# A minibinder at the surface of PqqD

Our starting design is an 84-residue minibinder that sets two helices, and the loop between them, against the strands and loops of its target. That target is PqqD from Rhodospirillales, a peptide chaperone in pyrroloquinoline quinone biosynthesis.

Here is the target sequence: MRRAVGPAGRAAPRLCRARQHPARRLRARGAAVSAAPEAAPSRPRLAPGSRMRWDEARQSWVVLAPERVILLDETAHEIVRRCDGTATVAEIVADLARSFEADPGEVEGDVLALIDDLTAKRILAP

And here is the starting binder: ESAVERARRVLEILMSPEVPLSIEIQIDFLEIWIENEKNPEVLKLLLEFAKSQKEKVKSYAKEYKELEELAKKRIEEVKAELAQ

Modelled complex:
Amino acid sequence: MRRAVGPAGRAAPRLCRARQHPARRLRARGAAVSAAPEAAPSRPRLAPGSRMRWDEARQSWVVLAPERVILLDETAHEIVRRCDGTATVAEIVADLARSFEADPGEVEGDVLALIDDLTAKRILAP
Amino acid sequence: ESAVERARRVLEILMSPEVPLSIEIQIDFLEIWIENEKNPEVLKLLLEFAKSQKEKVKSYAKEYKELEELAKKRIEEVKAELAQ
């Protein structure tokens, strides 16, 4: 059994390994010029021209925006649905870490990477 | 590359069999795009696309007609804003 090594789903699911539309995964995320630690915390939300929808044909969530369709797997969906403009990134990370019994540091890395990428694409707003 | 050229490429990808979105999602995508587009030349392209799809996809002709009407309305709104 891969449990020690085994199924890590017990205590630390692999959050945020979501793959988006193939074209998206090829885009280099610009080094966030500075996720500078002194920046005021943002409360990310879907940009006004973005909507999340369930696609019956694909059996998955997608985000629709002008000129873009982003395919979300389950992990990305869990992150994006919490981006409602009321929670800071830190609060989103804490909630995900509790909900999935995952290490907050690992969750933070994955959440920041997705939010940075979607913000650069104007899917999310800070 | 011009905004119209980029938009045409997006529409070509939308129609591609390698990106199998349901028709309902395609219509939702076009609605969102038309609602938020600020370039009147792109809106004209979307209008013509909706007209074409209305003829090609008869089972969704009503929905594509609604997109056509929305695009016409958006074109007038954007032109009025630019005249300001």
């Amino acid at each position: 059994m891969r449990r020690a090594v085994g199924p890590a789903g017990r205590a630390a699911p692999r959050l945020c390994r979501a793959r988006q539309h193939p074209a998206r995964r090829l885009r280099a995320r610009g080094a966030a010029v500075s996720a500078a630690p002194e920046a005021a915390p943002s409360r990310p939300r879907l940009a006004p021209g973005s909507r999340m929808r369930w696609d019956e044909a694909r059996q998955s969530w997608v985000v629709l925006a002008p000129e873009r369709v982003i395919l979300l797997d389950e992990t990305a969906h869990e992150i994006v649905r919490r981006c409602d403009g009321t929670a800071t990134v830190a609060e989103i990370v804490a909630d995900l870490a509790r909900s999935f019994e995952a290490d907050p540091g690992e969750v933070e890395g994955d959440v920041l990477a997705l939010i940075d990428d979607l913000t650069a694409k104007r899917i999310l707003a800070p | 590359e011009s905004a119209v050229e980029r938009a045409r490429r997006v529409l070509e990808i939308l129609m591609s069999p390698e990106v199998p979105l349901s028709i309902e999602i395609q219509i939702d995508f076009l609605e969102i795009w038309i609602e938020n587009e600020k370039n009147p030349e792109v809106l004209k392209l979307l209008l013509e696309f909706a007209k074409s799809q209305k003829e090609k996809v008869k089972s969704y002709a009503k929905e594509y007609k609604e997109l056509e009407e929305l695009a016409k309305k958006r074109i007038e709104e954007v032109k009025a804003e630019l005249a300001q």

The binder's first helix brings Arg6 and Val10 to the target's Glu67. In the connecting loop, Leu21 rests on target Val69, and Ser22 hydrogen-bonds to target Asp55. The second helix lays Ile25, Phe29, Ile32 and Trp33 along the target's stretch from Leu64 to Val69, while its Asp28 and Glu35 pair with target Arg53 and Arg51.

Every structure and binding effect we will discuss is inferred by computation, and none is measured. Each candidate makes substitutions in the template, meaning the best binder so far, and is compared with it.

## The two helices and their edges

We begin with arginine 6 to glutamate, alanine 7 to leucine, asparagine 36 to threonine and glutamate 37 to arginine. Arg6 forms a salt bridge with target Glu67, Glu37 sits near that same acid, Asn36 touches target Pro66, and Ala7 has no steady partner. After these substitutions, the binder is predicted to hold the target more loosely than the template does. Thr36 still meets target Pro66 and Arg37 grazes it, but Glu6 loses the salt bridge. That loss is a plausible cause, though we cannot separate it from the other changes.

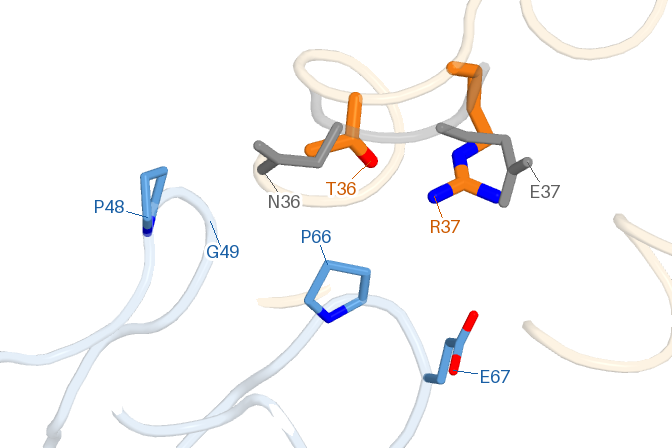
Asparagine 36 to threonine and glutamate 37 to arginine near target Pro66 and Glu67, with old side chains gray, new ones orange and target residues blue. Each close-up shows one of several predicted models, with close polar atoms joined by dashes; the text counts only contacts that most of the models share.

Next come proline 20 to valine, leucine 21 to phenylalanine, phenylalanine 29 to tyrosine and glutamate 37 to lysine. Pro20 skims target Ala57 and Arg58, Leu21 meets target Val69, Phe29 covers target Glu67 through Val69, and Glu37 neighbors that glutamate. In the model, this set seems to diminish affinity greatly. Yet contacts appear: Phe21 reaches target Arg58 and Leu71, and Lys37 pairs with target Glu67. Tyr29 gives up target Arg68 and Trp33 leaves target Pro66, so a poorer central fit may outweigh the gains.

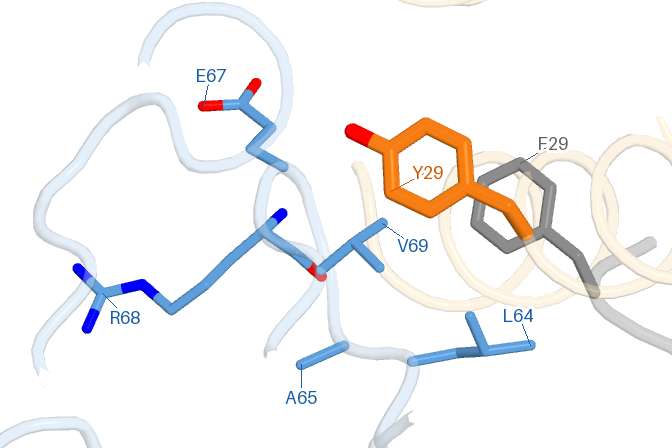
Phenylalanine 29 to tyrosine, beside target Glu67, Arg68 and Val69.

Now take valine 10 to lysine, where the valine leans on target Glu67. With this substitution, predicted binding weakens. Lys10 forms a salt bridge to that glutamate, but the binder's Arg6 loses its own. The new charge probably competes for a partner that is already taken.

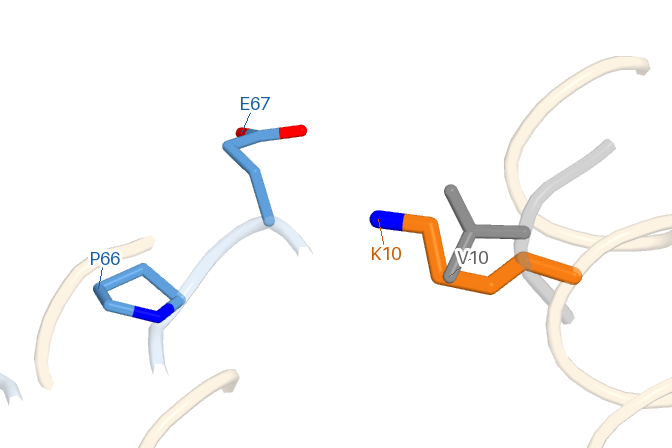
Valine 10 to lysine, with target Pro66 and Glu67.

Isoleucine 32 to glutamate changes a side chain nestled among target Arg51, Leu64, Ala65 and Pro66. Here the binder ends up binding far worse in the prediction. It cannot be placed reliably, so we have no new contacts to read. Despite the nearby arginine, burying a charge in these largely nonpolar surroundings is likely to be costly.

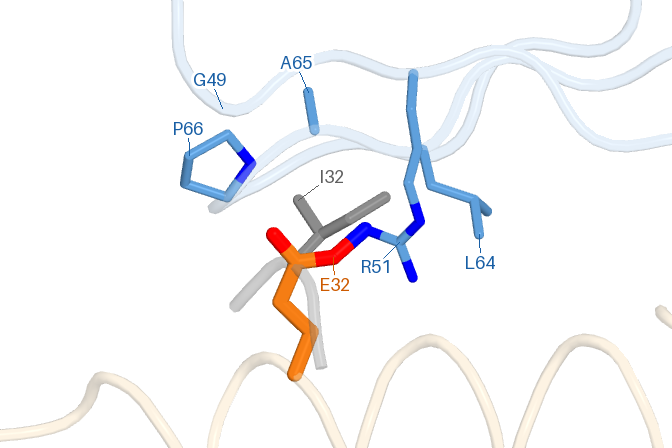
Isoleucine 32 to glutamate, among target Arg51, Leu64, Ala65 and Pro66.

Next door, glutamate 31 to aspartate shortens a residue that only brushes target Arg51. This variant is predicted to be about as effective a binder as the template, which we keep. Asp31 forms a salt bridge with that arginine, but competition from water may leave little net gain.

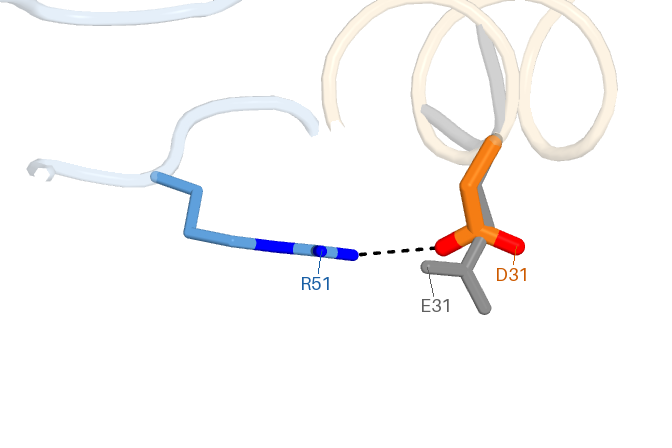
Glutamate 31 to aspartate at target Arg51, with the old binder laid onto the new pose.

Consider leucine 21 to phenylalanine, tryptophan 33 to arginine, asparagine 36 to proline and glutamate 37 to tyrosine. Leu21 touches target Val69, while the others gather around target Pro66 and Glu67. After these substitutions, the binder is expected to hold on far more loosely than the template. No dependable arrangement of the complex emerges. Losing the tryptophan ring or putting proline in the helix could each contribute.

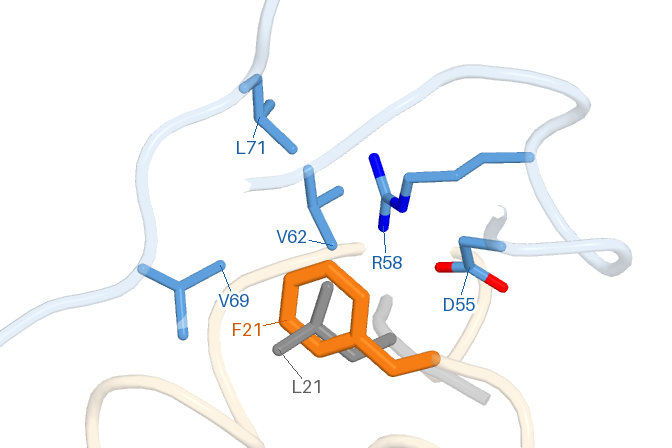
Leucine 21 to phenylalanine, near target Arg58, Val69 and Leu71.

Arginine 6 to proline returns us to the residue paired with target Glu67. This seems to diminish computed affinity sharply. Pro6 has no lasting target contact, and the binder's Trp33 slips off target Pro66. Besides removing the salt bridge, proline may distort the first helix, since it lacks a backbone amide hydrogen.

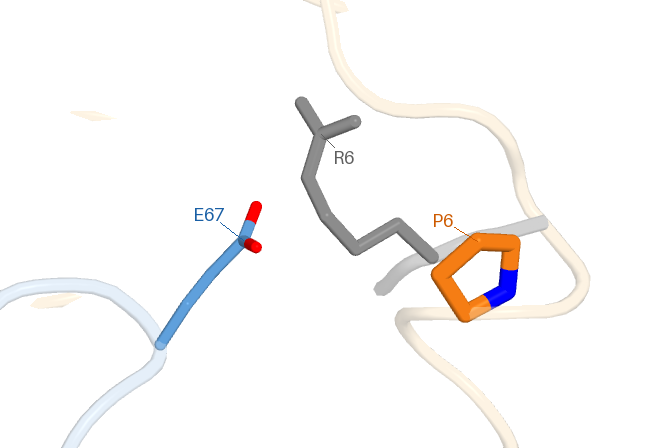
Arginine 6 to proline, with target Glu67.

## The connecting loop

Valine 19 to leucine lengthens a loop residue that has no steady contact with the target. With this substitution, predicted binding improves, and the candidate becomes our template. Leu19 settles against target Leu71. Its extra reach apparently brings two nonpolar side chains together.

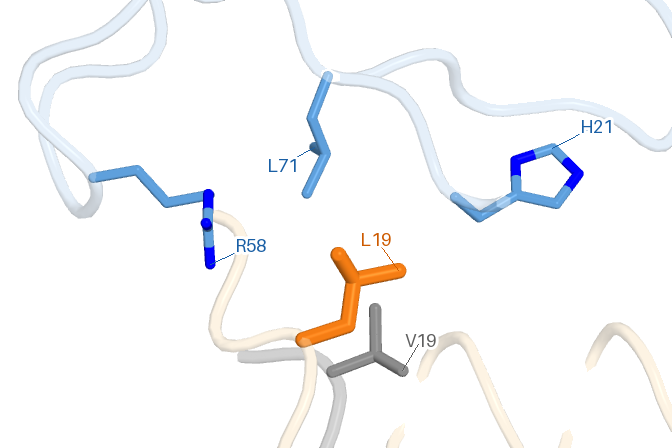
Valine 19 to leucine, with target Arg58 and Leu71.

On that template come leucine 19 to proline, proline 20 to glutamate, leucine 21 to methionine and asparagine 36 to valine. The leucines touch target Leu71 and Val69, Pro20 grazes target Asp55, Ala57 and Arg58, and Asn36 meets target Pro66. The modelled binder ends up binding much worse. Met21 and Val36 keep the old partners, but Pro19 loses target Leu71 and the whole binder shifts. Relocating a proline may reshape the loop, although no substitution is tested alone.

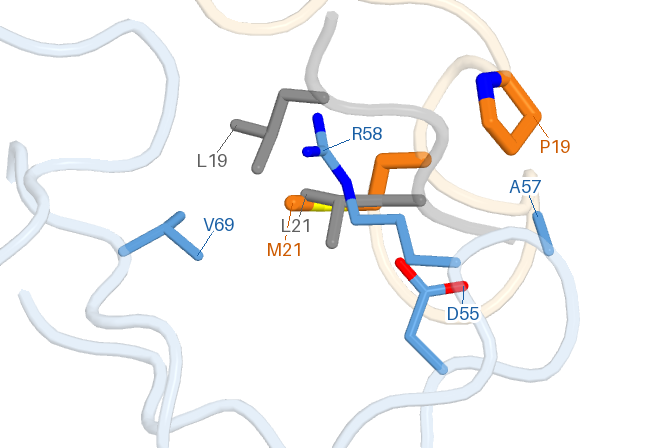
Leucine 21 to methionine and leucine 19 to proline near target Ala57, Arg58 and Val69, with the old binder laid onto the new pose.

Serine 22 to lysine alters a residue that hydrogen-bonds to target Asp55 through both backbone and side chain. This variant is a weaker predicted binder than the template. Lys22 keeps only the backbone bond, while the binder's Glu31 gains a salt bridge to target Arg51. Perhaps a long, charged chain suits this loop position poorly, even beside an acid.

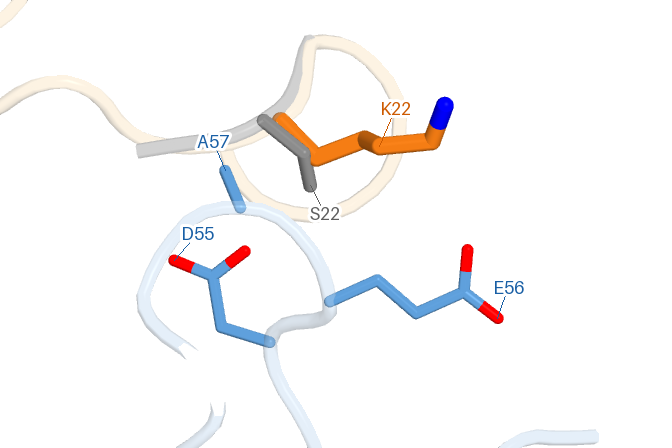
Serine 22 to lysine, beside target Asp55, Glu56 and Ala57.

## The loop and its flanking helices

Now we combine glutamate 18 to aspartate, leucine 19 to valine, isoleucine 25 to leucine and phenylalanine 29 to glutamine. Glu18 has no stable partner, Leu19 meets target Leu71, Ile25 contacts target Arg53, Asp55, Val62 and Leu64, and Phe29 spans target Glu67 through Val69. After these substitutions, the predicted hold is looser than the template's. Val19 loses contact, and Leu25 lets go of target Val62 and Leu64. Gln29 touches target Leu64 and hydrogen-bonds to the backbone of target Ala65 and Pro66, which probably fails to repay the lost nonpolar packing.

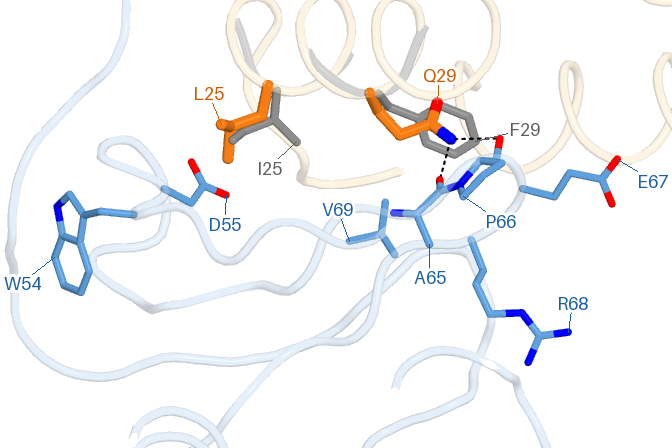
Phenylalanine 29 to glutamine and isoleucine 25 to leucine near target Asp55, Ala65 and Pro66, with the old binder laid onto the new pose.

Valine 10 to arginine revisits the small side chain resting on target Glu67. It seems to diminish predicted affinity substantially. Arg10 pairs with that glutamate and the binder's Arg6 loses its bridge. Lysine causes the same exchange, which suggests that the placement of the positive charge matters.

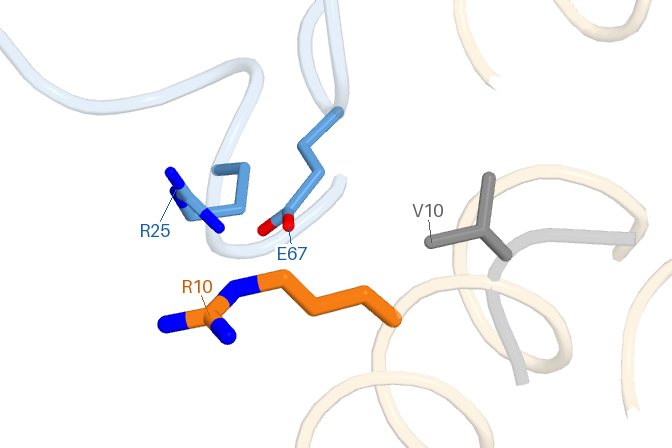
Valine 10 to arginine, with target Arg25 and Glu67.

Serine 22 to histidine again replaces the hydroxyl that bonds to target Asp55. With histidine, computed binding holds about steady, and the template stays. The backbone bond survives and the binder's Glu31 pairs with target Arg51, just as with lysine. So the hydroxyl looks dispensable, and the contacts do not explain why the two replacements differ.

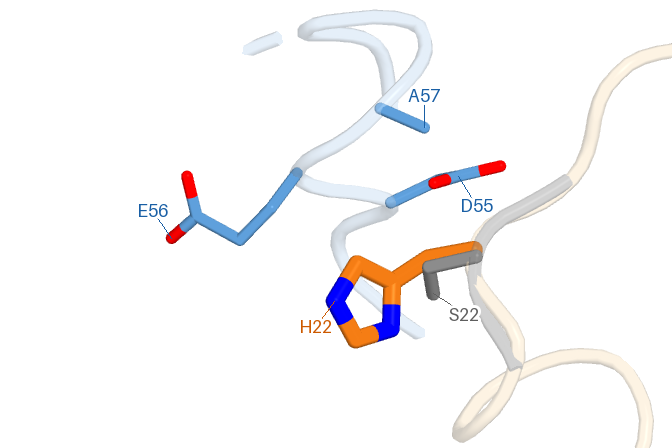
Serine 22 to histidine, beside target Asp55, Glu56 and Ala57.

Arginine 6 to glutamine puts a neutral side chain in place of the partner of target Glu67. The binder ends up binding worse in the model. Gln6 hydrogen-bonds to the target's Arg14 instead. Because glutamine is comfortable in helices, this result points to the value of the salt bridge itself.

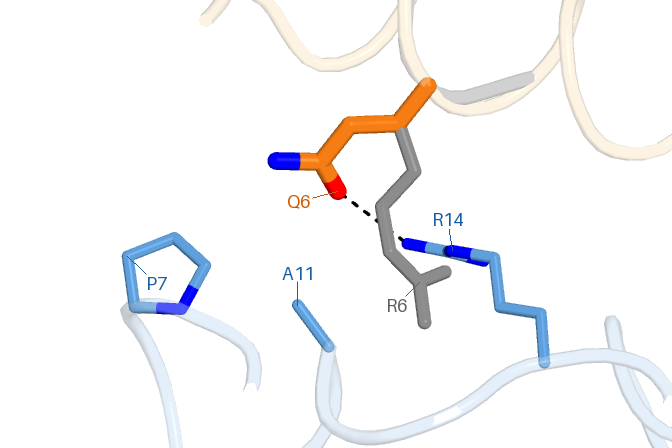
Arginine 6 to glutamine near target Pro7, Ala11 and Arg14, with the old binder laid onto the new pose.

Another candidate carries valine 10 to leucine, glutamate 18 to isoleucine, leucine 19 to isoleucine and aspartate 28 to glutamate. Val10, Leu19 and Asp28 engage target Glu67, Leu71 and Arg53 respectively, while Glu18 is unengaged. With this set, predicted binding weakens greatly. Glu28 bridges target Arg51 and Arg53, and Leu10 still touches target Glu67. However, Arg6 loses its salt bridge, and Ile19 leaves target Leu71 and merely skims Arg58. Those losses may outweigh the added charge pairs.

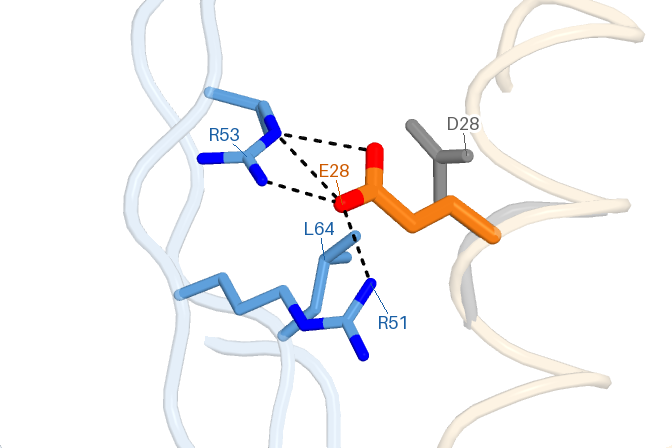
Aspartate 28 to glutamate, with target Arg51, Arg53 and Leu64.

Phenylalanine 29 to isoleucine exchanges the ring lying across target Glu67, Arg68 and Val69 for a branched chain. This variant is predicted to be a far weaker binder than the template. Ile29 contacts target Leu64 and Val69, while the binder's Leu19 trades target Leu71 for a backbone hydrogen bond to target Arg58. Being hydrophobic is apparently not enough, and the ring's broad shape probably matters.

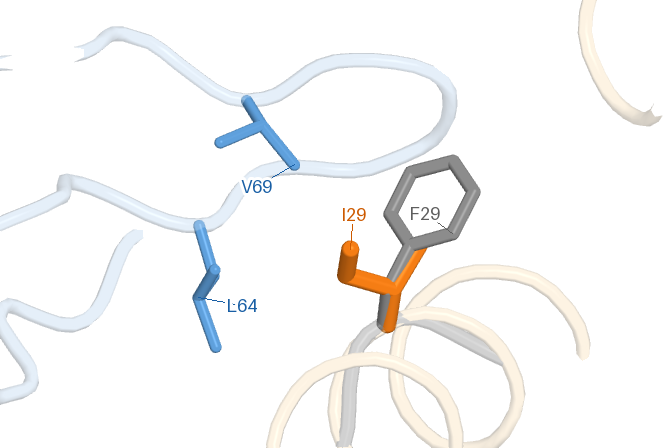
Phenylalanine 29 to isoleucine near target Leu64 and Val69, with the old binder laid onto the new pose.

Now take glutamate 18 to tryptophan, leucine 19 to serine, aspartate 28 to valine and isoleucine 32 to valine. Glu18 lacks a steady partner, Leu19 touches target Leu71, Asp28 pairs with target Arg53, and Ile32 sits among target Arg51, Leu64, Ala65 and Pro66. After these substitutions, the binder is predicted to hold on more tightly than the template, and we carry all four forward.

Trp18 makes no consistent contact. Ser19 and Leu21 form backbone hydrogen bonds with target Arg58. Val28 and Phe29 join Val32 against target Leu64, Val32 no longer reaches target Pro66, and Glu31 pairs with target Arg51. A better anchored loop and a nonpolar cluster may together explain the gain, but no single substitution can take the credit.

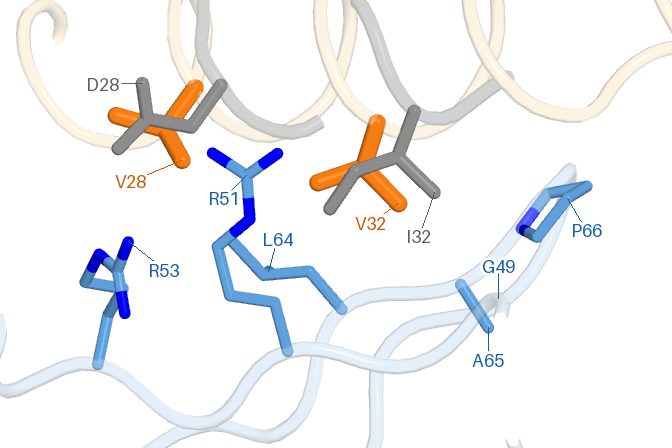
Isoleucine 32 to valine and aspartate 28 to valine, with target Arg51, Arg53, Leu64 and Ala65.

## The whole interface

That candidate is the best overall, with a confidently modelled interface and far better predicted binding than the start. It differs from the starting design at Trp18, Ser19, Val28 and Val32.

Here is its sequence: ESAVERARRVLEILMSPWSPLSIEIQIVFLEVWIENEKNPEVLKLLLEFAKSQKEKVKSYAKEYKELEELAKKRIEEVKAELAQ

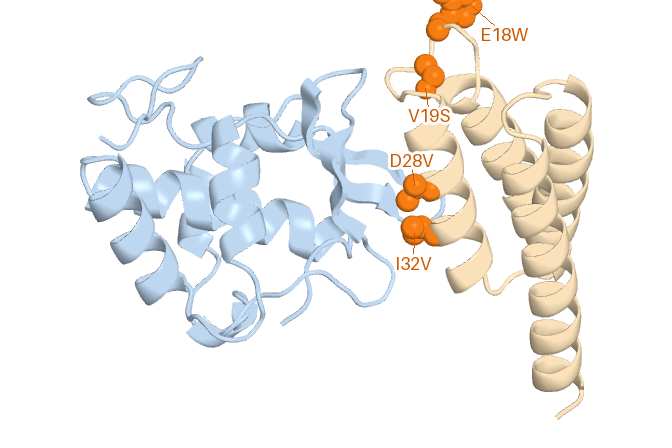
The final complex, with the target pale blue, the binder pale orange and side chains that differ from the start as orange spheres.

So what does this target want? The predictions favor a nonpolar helical face against its stretch from Leu64 to Val69, supplied by the binder's Ile25, Val28, Phe29, Val32 and Trp33. Phenylalanine is the best of the residues tried at position 29, and position 32 suits a branched hydrophobic side chain.

Around that face, they favor the binder's Arg6 paired with target Glu67, with a small valine at position 10, and the best design offers Glu31 and Glu35 to target Arg51. In the binder's loop, position 19 can serve as a leucine reaching target Leu71 or, alongside the other final substitutions, as a serine with a backbone bond to target Arg58. Position 22 accepts serine or histidine beside target Asp55.

The predictions argue against glutamate at binder position 32, proline or glutamine at 6, a competing positive charge at 10, and lysine at 22. An added salt bridge is no guarantee of better predicted binding, so always check which existing contacts it displaces.